# Substitutions in a minibinder against a Streptosporangiales glycoside hydrolase

A loop tryptophan, with a glutamate nearby, marks the site addressed here on a glycoside hydrolase from Streptosporangiales. The starting 65-residue binder sets a helix against this region and pairs its first strand with the target's N-terminal segment. All structures are computed, and the effect of each sequence change is deduced from those models rather than measured.

Target sequence: MEARSQPRMSTHRLSLGGRPSRRRLRSALAAATLAVSAATAGVTAAVALPAAPAYANPHTYGQDVSGYEADHDWMNSRAQFGFIKATEGTDWVDSSFPRHWRELAKKGIVRGVYHYGHPSNDPIAEANHFLSVVNSQPSKPGDILVLDLETADGESVEQVNKWAKTWLEYVTAKTGTRPMFYSGWNFANKYGHGLGQYPLWVAHYSKAPGDITPPADWKTWAIHQYTDAPIDQNVSSLTPAQLRALGRR

Starting binder: DDDRPLVADIFTFDFVDPAGRRRRATITYTGPDAEDGSTSRRGRHAATRSFRRLLARLRAEHDAR

Structure prediction before any mutation:
């Protein structure tokens, strides 16, 4: 059974100290048993973040996972909504998607499915890949489609923003439903101009659940991802019924 | 952005290879220490992809025997 052979994963963080340098980045490790390449640094522009008071009374608790948590047990979770990874880029399929999707349907909670975007690729190719994989599974009214955009792939602000608009508009046209936009707070603020019409799922881990202000282009947030420990955990300012209303018909 | 100190997230996967042997893969992801969690999330996705590509290579090499 796949469950007995599931990989066990752990993570440990080291502070490298000092300032980043191009030499350090070019010497990144790569080897299956030694290391895989160091990824490009996600340079986040410094943003003036006002400390505005938040009305922190979130209504609804949720969780999100990927193949990193392949054995996550949705049936024993207290989540009122569950979001899972389907695809990344033009050709990656998360092998855990079919099981997690079926379990979420069996549990009967609001479910969402996300695509991890790479702005260096054709956005239409990525959107078609996402829809092809998602449509291989039964849909339900209220299913939420998500663009997860949190890497620039070395593209400019204008290029990433156009990429996001193209992907989001295309999926809206193909499904009749606006997708949700997921990103980190800083990334959404830098790259998310003109995306305020899409419901926002935003990560900010140094803030108490619901105690955030939305990034510049959104009047409000729908879901706050407030921690990744022990798994990604979320609160929504919306009820389960209001969340379903954002999804597919 | 360039001023933020770098961190390295070290992802360790303990798995059974196609030959049935216990193995360990280590994947390191570096990035700035962002308070919105962005380096942690990008690292997790990159490490998962890299690990699955490794498994696919090991499977292909095993099946070619």

Substituted residues always belong to the binder, and the residues they contact belong to the target.

## Phe11 to Pro and Arg42 to Tyr

Phe11, in the first strand, rests against Thr11 and Tyr68, while helical Arg42 hydrogen-bonds to the Glu150 backbone. The mutant is predicted to bind far more weakly and cannot be placed reliably. Proline may disrupt the strand, though either substitution could be responsible.

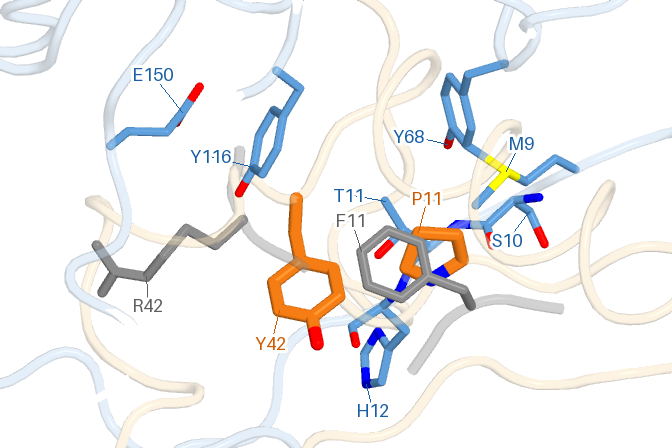
Phe11 to Pro and Arg42 to Tyr, overlaid on the earlier pose near target Thr11, Tyr68 and Glu150, with old side chains gray, new ones orange and target residues blue. The close-ups each come from a single predicted structure, whose polar contacts are dashed; the text goes by what most predictions agree on, which may be fewer bonds.

## Leu6 to Ala and Phe13 to Asp

In the first strand, Leu6 pairs with the Leu16 backbone and touches Leu16 and Pro20, and Phe13 lies against Met9. Predicted affinity decreases sharply, and no dependable pose emerges. Both substitutions remove hydrophobic surface, a plausible cause.

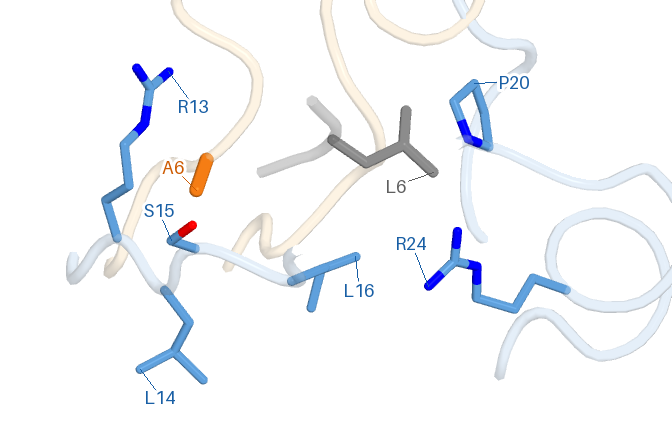
Leu6 to Ala, overlaid on the earlier pose near target Leu16 and Pro20.

## Phe15 to Val

Phe15, further along the strand, only grazes Pro7. Valine is predicted to be very damaging, leaving the binding mode uncertain. So small a contact does not explain the loss; the ring may instead support the binder's fold.

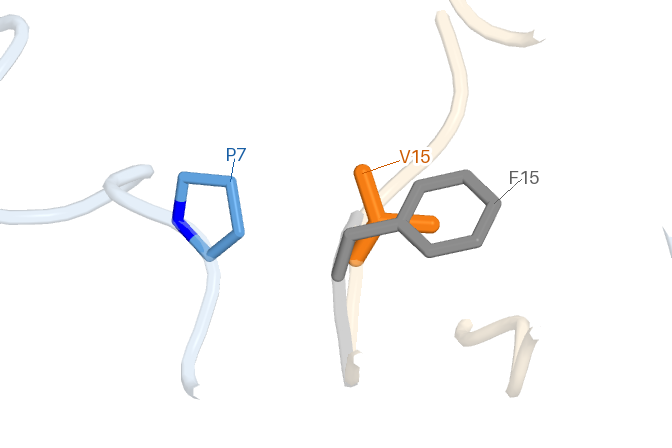
Phe15 to Val, overlaid on the earlier pose beside target Pro7.

## Glu35 to Gly and Arg52 to Met

Loop residue Glu35 leans on His204, and helical Arg52 on Trp92. By the model, this mutant is much less likely to bind, and its placement is unreliable. Glycine may loosen the loop, but its effect cannot be separated from that of methionine.

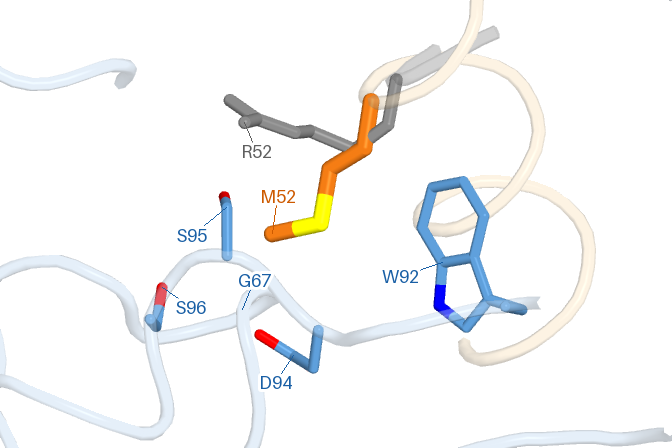
Arg52 to Met near target Trp92, Asp94 and Ser95.

## Phe11 to Met and Ala25 to Pro

Phe11 contacts Thr11 and Tyr68, whereas Ala25, in the second strand, just brushes Thr33. The pair is predicted to weaken binding greatly, with no credible complex. Losing the ring or depriving the strand of a backbone NH could each account for this.

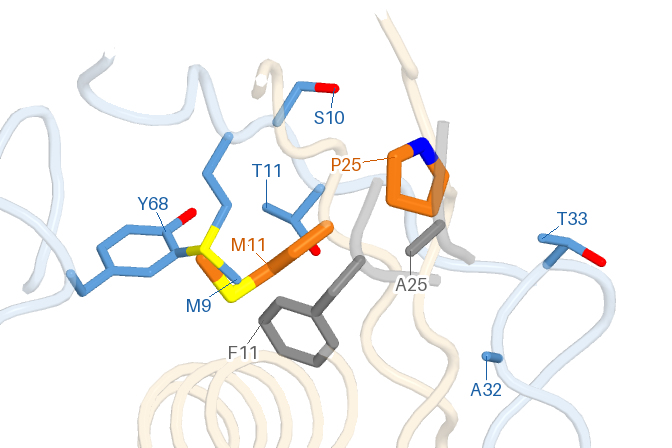
Phe11 to Met and Ala25 to Pro, overlaid on the earlier pose near target Thr11, Thr33 and Tyr68.

## Thr12 to Met and Phe15 to Ile

Thr12 pairs with the Ser10 backbone, and Phe15 has its marginal contact with Pro7. Predicted affinity falls steeply, and the model cannot settle on a pose. Given the valine result, losing Phe15 may suffice. The starting binder remains the best design so far.

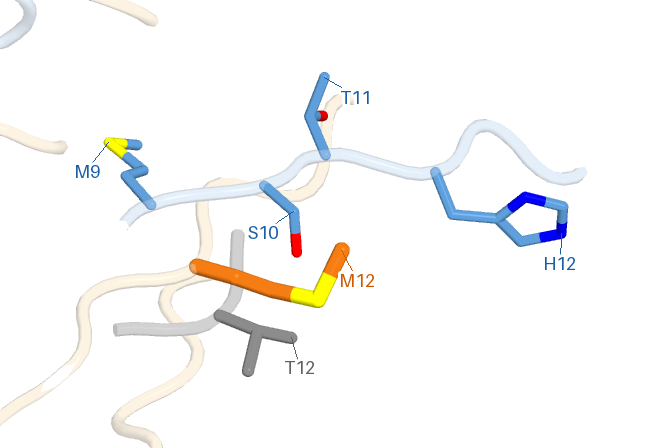
Thr12 to Met, overlaid on the earlier pose near target Ser10 and Thr11.

## Asp9 to Tyr and Arg52 to Glu

Asp9, in the first strand, forms a salt bridge with Arg13, and Arg52 rests on Trp92. Together the substitutions are predicted to strengthen binding, and both are carried forward.

Tyr9 hydrogen-bonds to Arg13 and lies against it, Glu52 retains the Trp92 contact, and binder Ile10 gains contact with His12. Neither original charge therefore appears essential, although the source of the gain is unresolved.

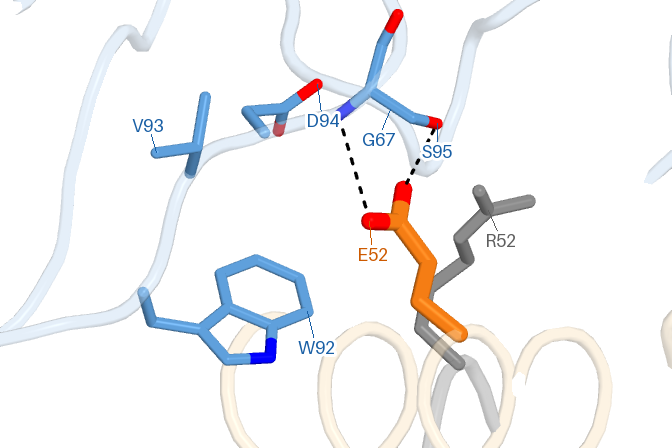
Arg52 to Glu near target Trp92, Asp94 and Ser95.

## His45 to Arg and Glu52 to His

Helical His45 hydrogen-bonds to Lys85 and nestles against Lys85, Tyr114 and Tyr116, while Glu52 touches Trp92. Predicted affinity decreases relative to the best design so far, so neither substitution is kept.

Arg45 forms a salt bridge with Glu88 and still touches Tyr116, but it brings positive charge close to Lys85. Binder Arg49 loses its own bridge to Glu88, Phe13 loses a contact with Tyr68, and His52 finds no stable partner. Repulsion and competition for Glu88 may both contribute.

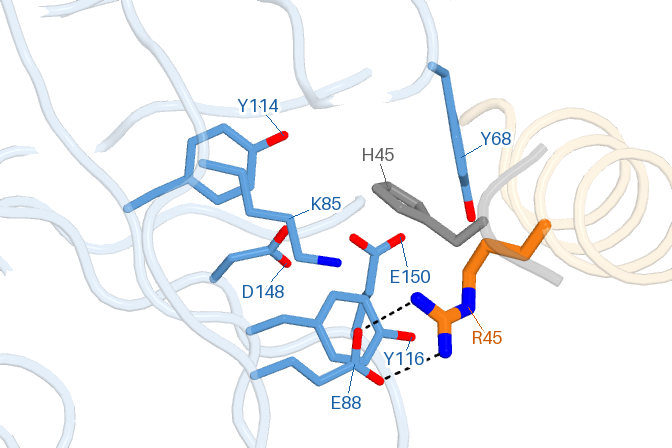
His45 to Arg among target Lys85, Glu88, Tyr114 and Tyr116.

## Ile10 to Phe and Arg42 to Asn

Ile10 contacts His12 through both backbone and side chain, and Arg42 bonds to the Glu150 backbone. The pair is predicted to be tolerated, with about the same affinity, and is not adopted.

Phe10 preserves the His12 contacts and reaches Leu14. Asn42 keeps the Glu150 bond and adds a hydrogen bond to Tyr116, while binder Arg41 gains one to Tyr205. Both positions seem to allow some variation, but the added contacts bring no net benefit.

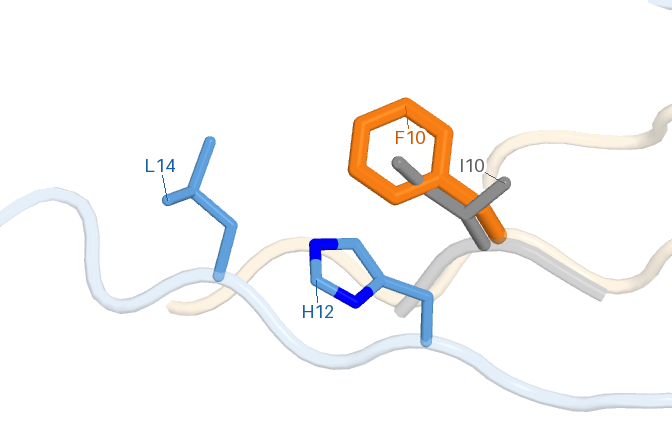
Ile10 to Phe beside target His12 and Leu14.

## Ala8 to Ser and Ile10 to Val

Ala8 pairs with the Leu14 backbone and touches Leu16, and Ile10 pairs with and leans on His12. The model finds this mutant more likely to bind, making it the best design so far.

Both backbone pairings survive. Ser8 now touches Leu14, and Val10 gives up the side-chain contact with His12. Elsewhere, binder Arg41 bonds to Tyr205 and Arg59 bridges to Glu2, while contacts with Pro7, Arg19 and the Asn186 backbone are lost. A repositioning of the binder may underlie the gain, which cannot be assigned to either substitution.

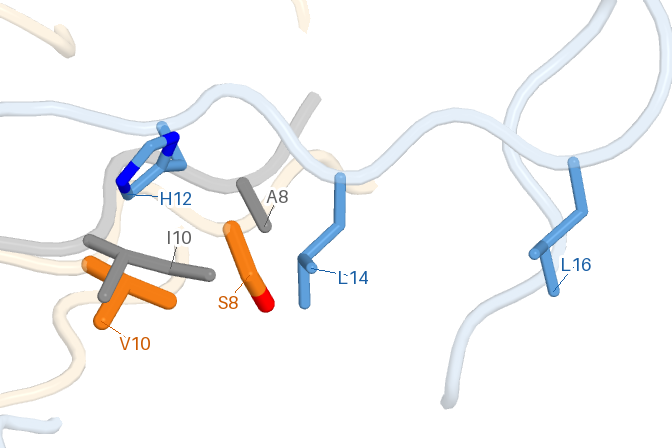
Ala8 to Ser and Ile10 to Val beside target His12, Leu14 and Leu16.

## Ser40 to Arg

Ser40, in the helix, hydrogen-bonded to Asp228 at the start but now scarcely reaches it. Arginine is predicted to be advantageous and is carried forward. It forms a salt bridge with Asp228, suggesting that a longer, positive side chain both spans the gap and complements the carboxylate.

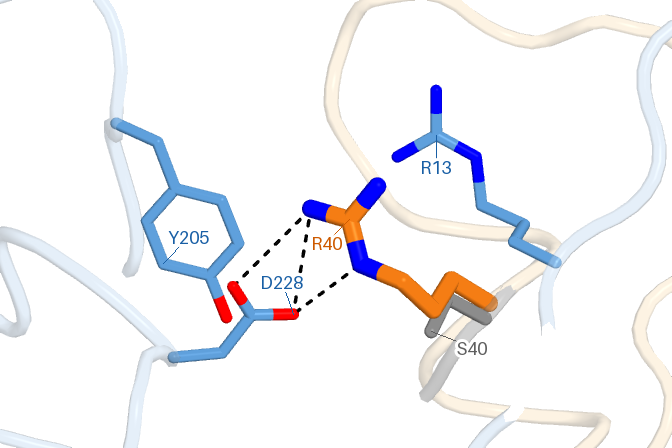
Ser40 to Arg near target Tyr205 and Asp228.

## Phe13 to Glu

In the best design so far, Phe13 lies against Tyr68. Predicted affinity drops sharply with glutamate. The new side chain makes only glancing contact with Arg8, and binder Arg41 loses its bond to Tyr205. A carboxylate is probably a poor replacement for aromatic packing, consistent with the earlier mutant containing Asp13.

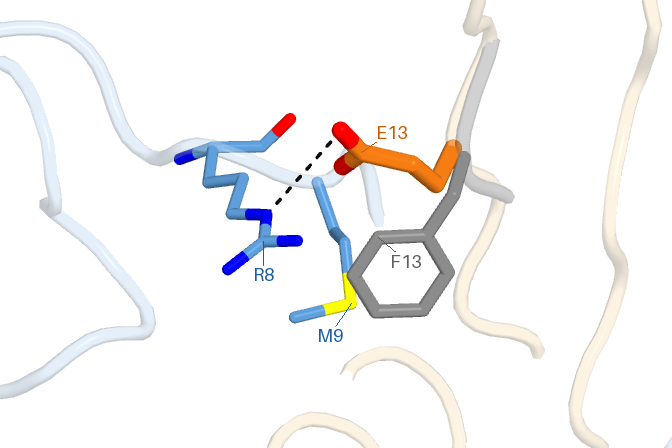
Phe13 to Glu near target Arg8 and Met9, with the old binder overlaid on the new pose.

## Ser8 to Thr

Ser8 has no persistent target contact in the best design so far. Threonine is predicted to weaken binding greatly and is discarded.

Thr8 pairs with and touches Leu14, and other contacts appear, but binder Phe11 leaves Tyr68 and Asp14 loses its salt bridge to Arg8. The branched side chain may shift the strand at the expense of more valuable interactions.

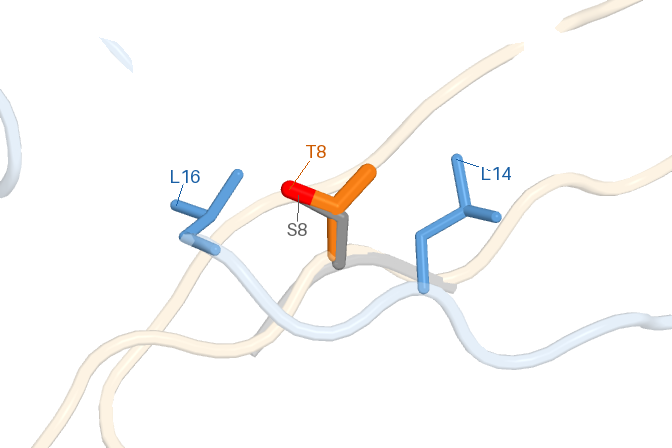
Ser8 to Thr beside target Leu14 and Leu16, with the old binder overlaid on the new pose.

## Phe13 to Leu

This substitution replaces the ring against Tyr68 with an aliphatic side chain. The mutant is less likely to bind, by the model, though the decline is smaller than with glutamate.

Leu13 contacts Pro7 and Met9 instead of Tyr68. Binder Asp14 loses its bridge to Arg8, and Asp36 its hydrogen bond to Asn186. Hydrophobicity appears to replace only part of what the ring provides, and Phe13 stays.

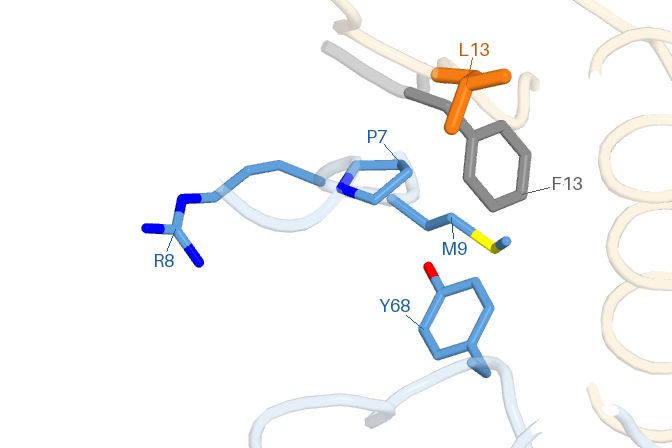
Phe13 to Leu among target Pro7, Met9 and Tyr68.

## Arg49 to Gly

Helical Arg49 lies against Trp92 and Glu88 and forms a salt bridge with the latter. Glycine is predicted to be highly damaging, and no trustworthy pose remains. It removes both packing and charge pairing and may also destabilize the helix.

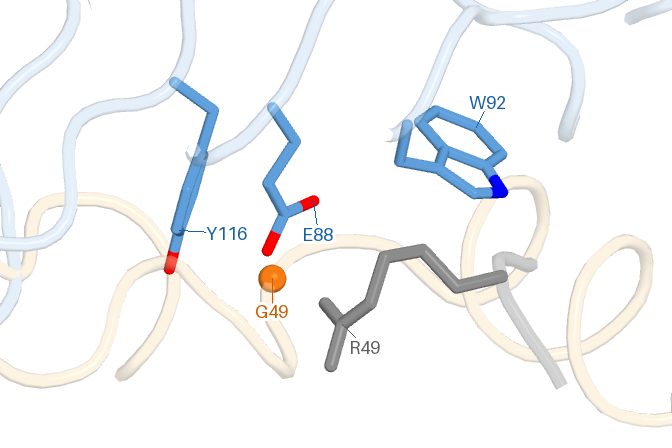
Arg49 to Gly, overlaid on the earlier pose near target Glu88 and Trp92.

## Thr12 to Ile and Arg44 to Gly

Thr12 now makes only faint contact with Arg8, whereas helical Arg44 rests on Tyr68 and bridges to Asp232. Predicted affinity decreases greatly, and the complex becomes uncertain. Losing Arg44 is the more obvious explanation, but neither substitution is isolated.

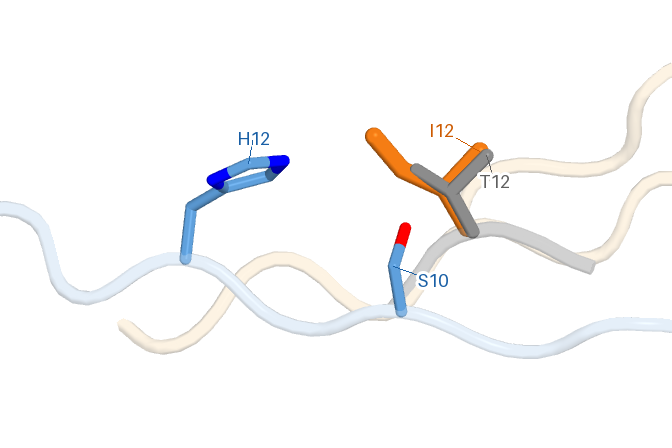
Thr12 to Ile near target Ser10 and His12.

## The final design

The best design overall combines Ala8 to Ser, Asp9 to Tyr, Ile10 to Val, Ser40 to Arg and Arg52 to Glu. Its interface is modelled with confidence, and it is predicted to bind far more strongly than the starting binder.

Final binder: DDDRPLVSYVFTFDFVDPAGRRRRATITYTGPDAEDGSTRRRGRHAATRSFERLLARLRAEHDAR

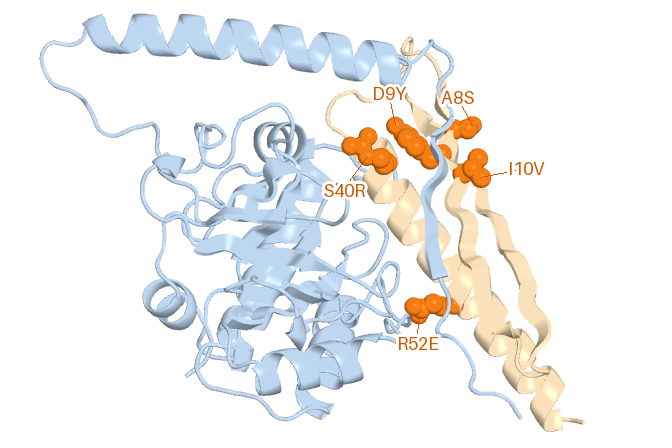
The final complex, with the target pale blue, the binder pale orange and side chains that differ from the start shown as orange spheres.

## What the predictions favor

The predictions favor a helix that presents arginines to the target's acidic loops: binder Arg40 to Asp228, Arg41 to Glu150, Arg44 to Asp232 and Arg49 to Glu88 and Trp92. Single substitutions support Arg40 and Arg49 directly. Histidine at position 45 appears to suit the pocket of Lys85, Tyr114 and Tyr116. Glu52 touches Trp92 and hydrogen-bonds to Ser95, despite the like charge of nearby Asp94.

On the binder's first strand, the models favor aromatic rings at positions 11 and 13 against Tyr68, with the clearest evidence at 13. They also favor keeping Phe15 and a small, unbranched residue at position 8, while Asp14 pairs with target Arg8.

The predictions argue against an acidic residue at position 13 and glycine in place of a contacting helical arginine. With less certainty, because these came in paired substitutions, they disfavor proline in the strands and added positive charge beside target Lys85.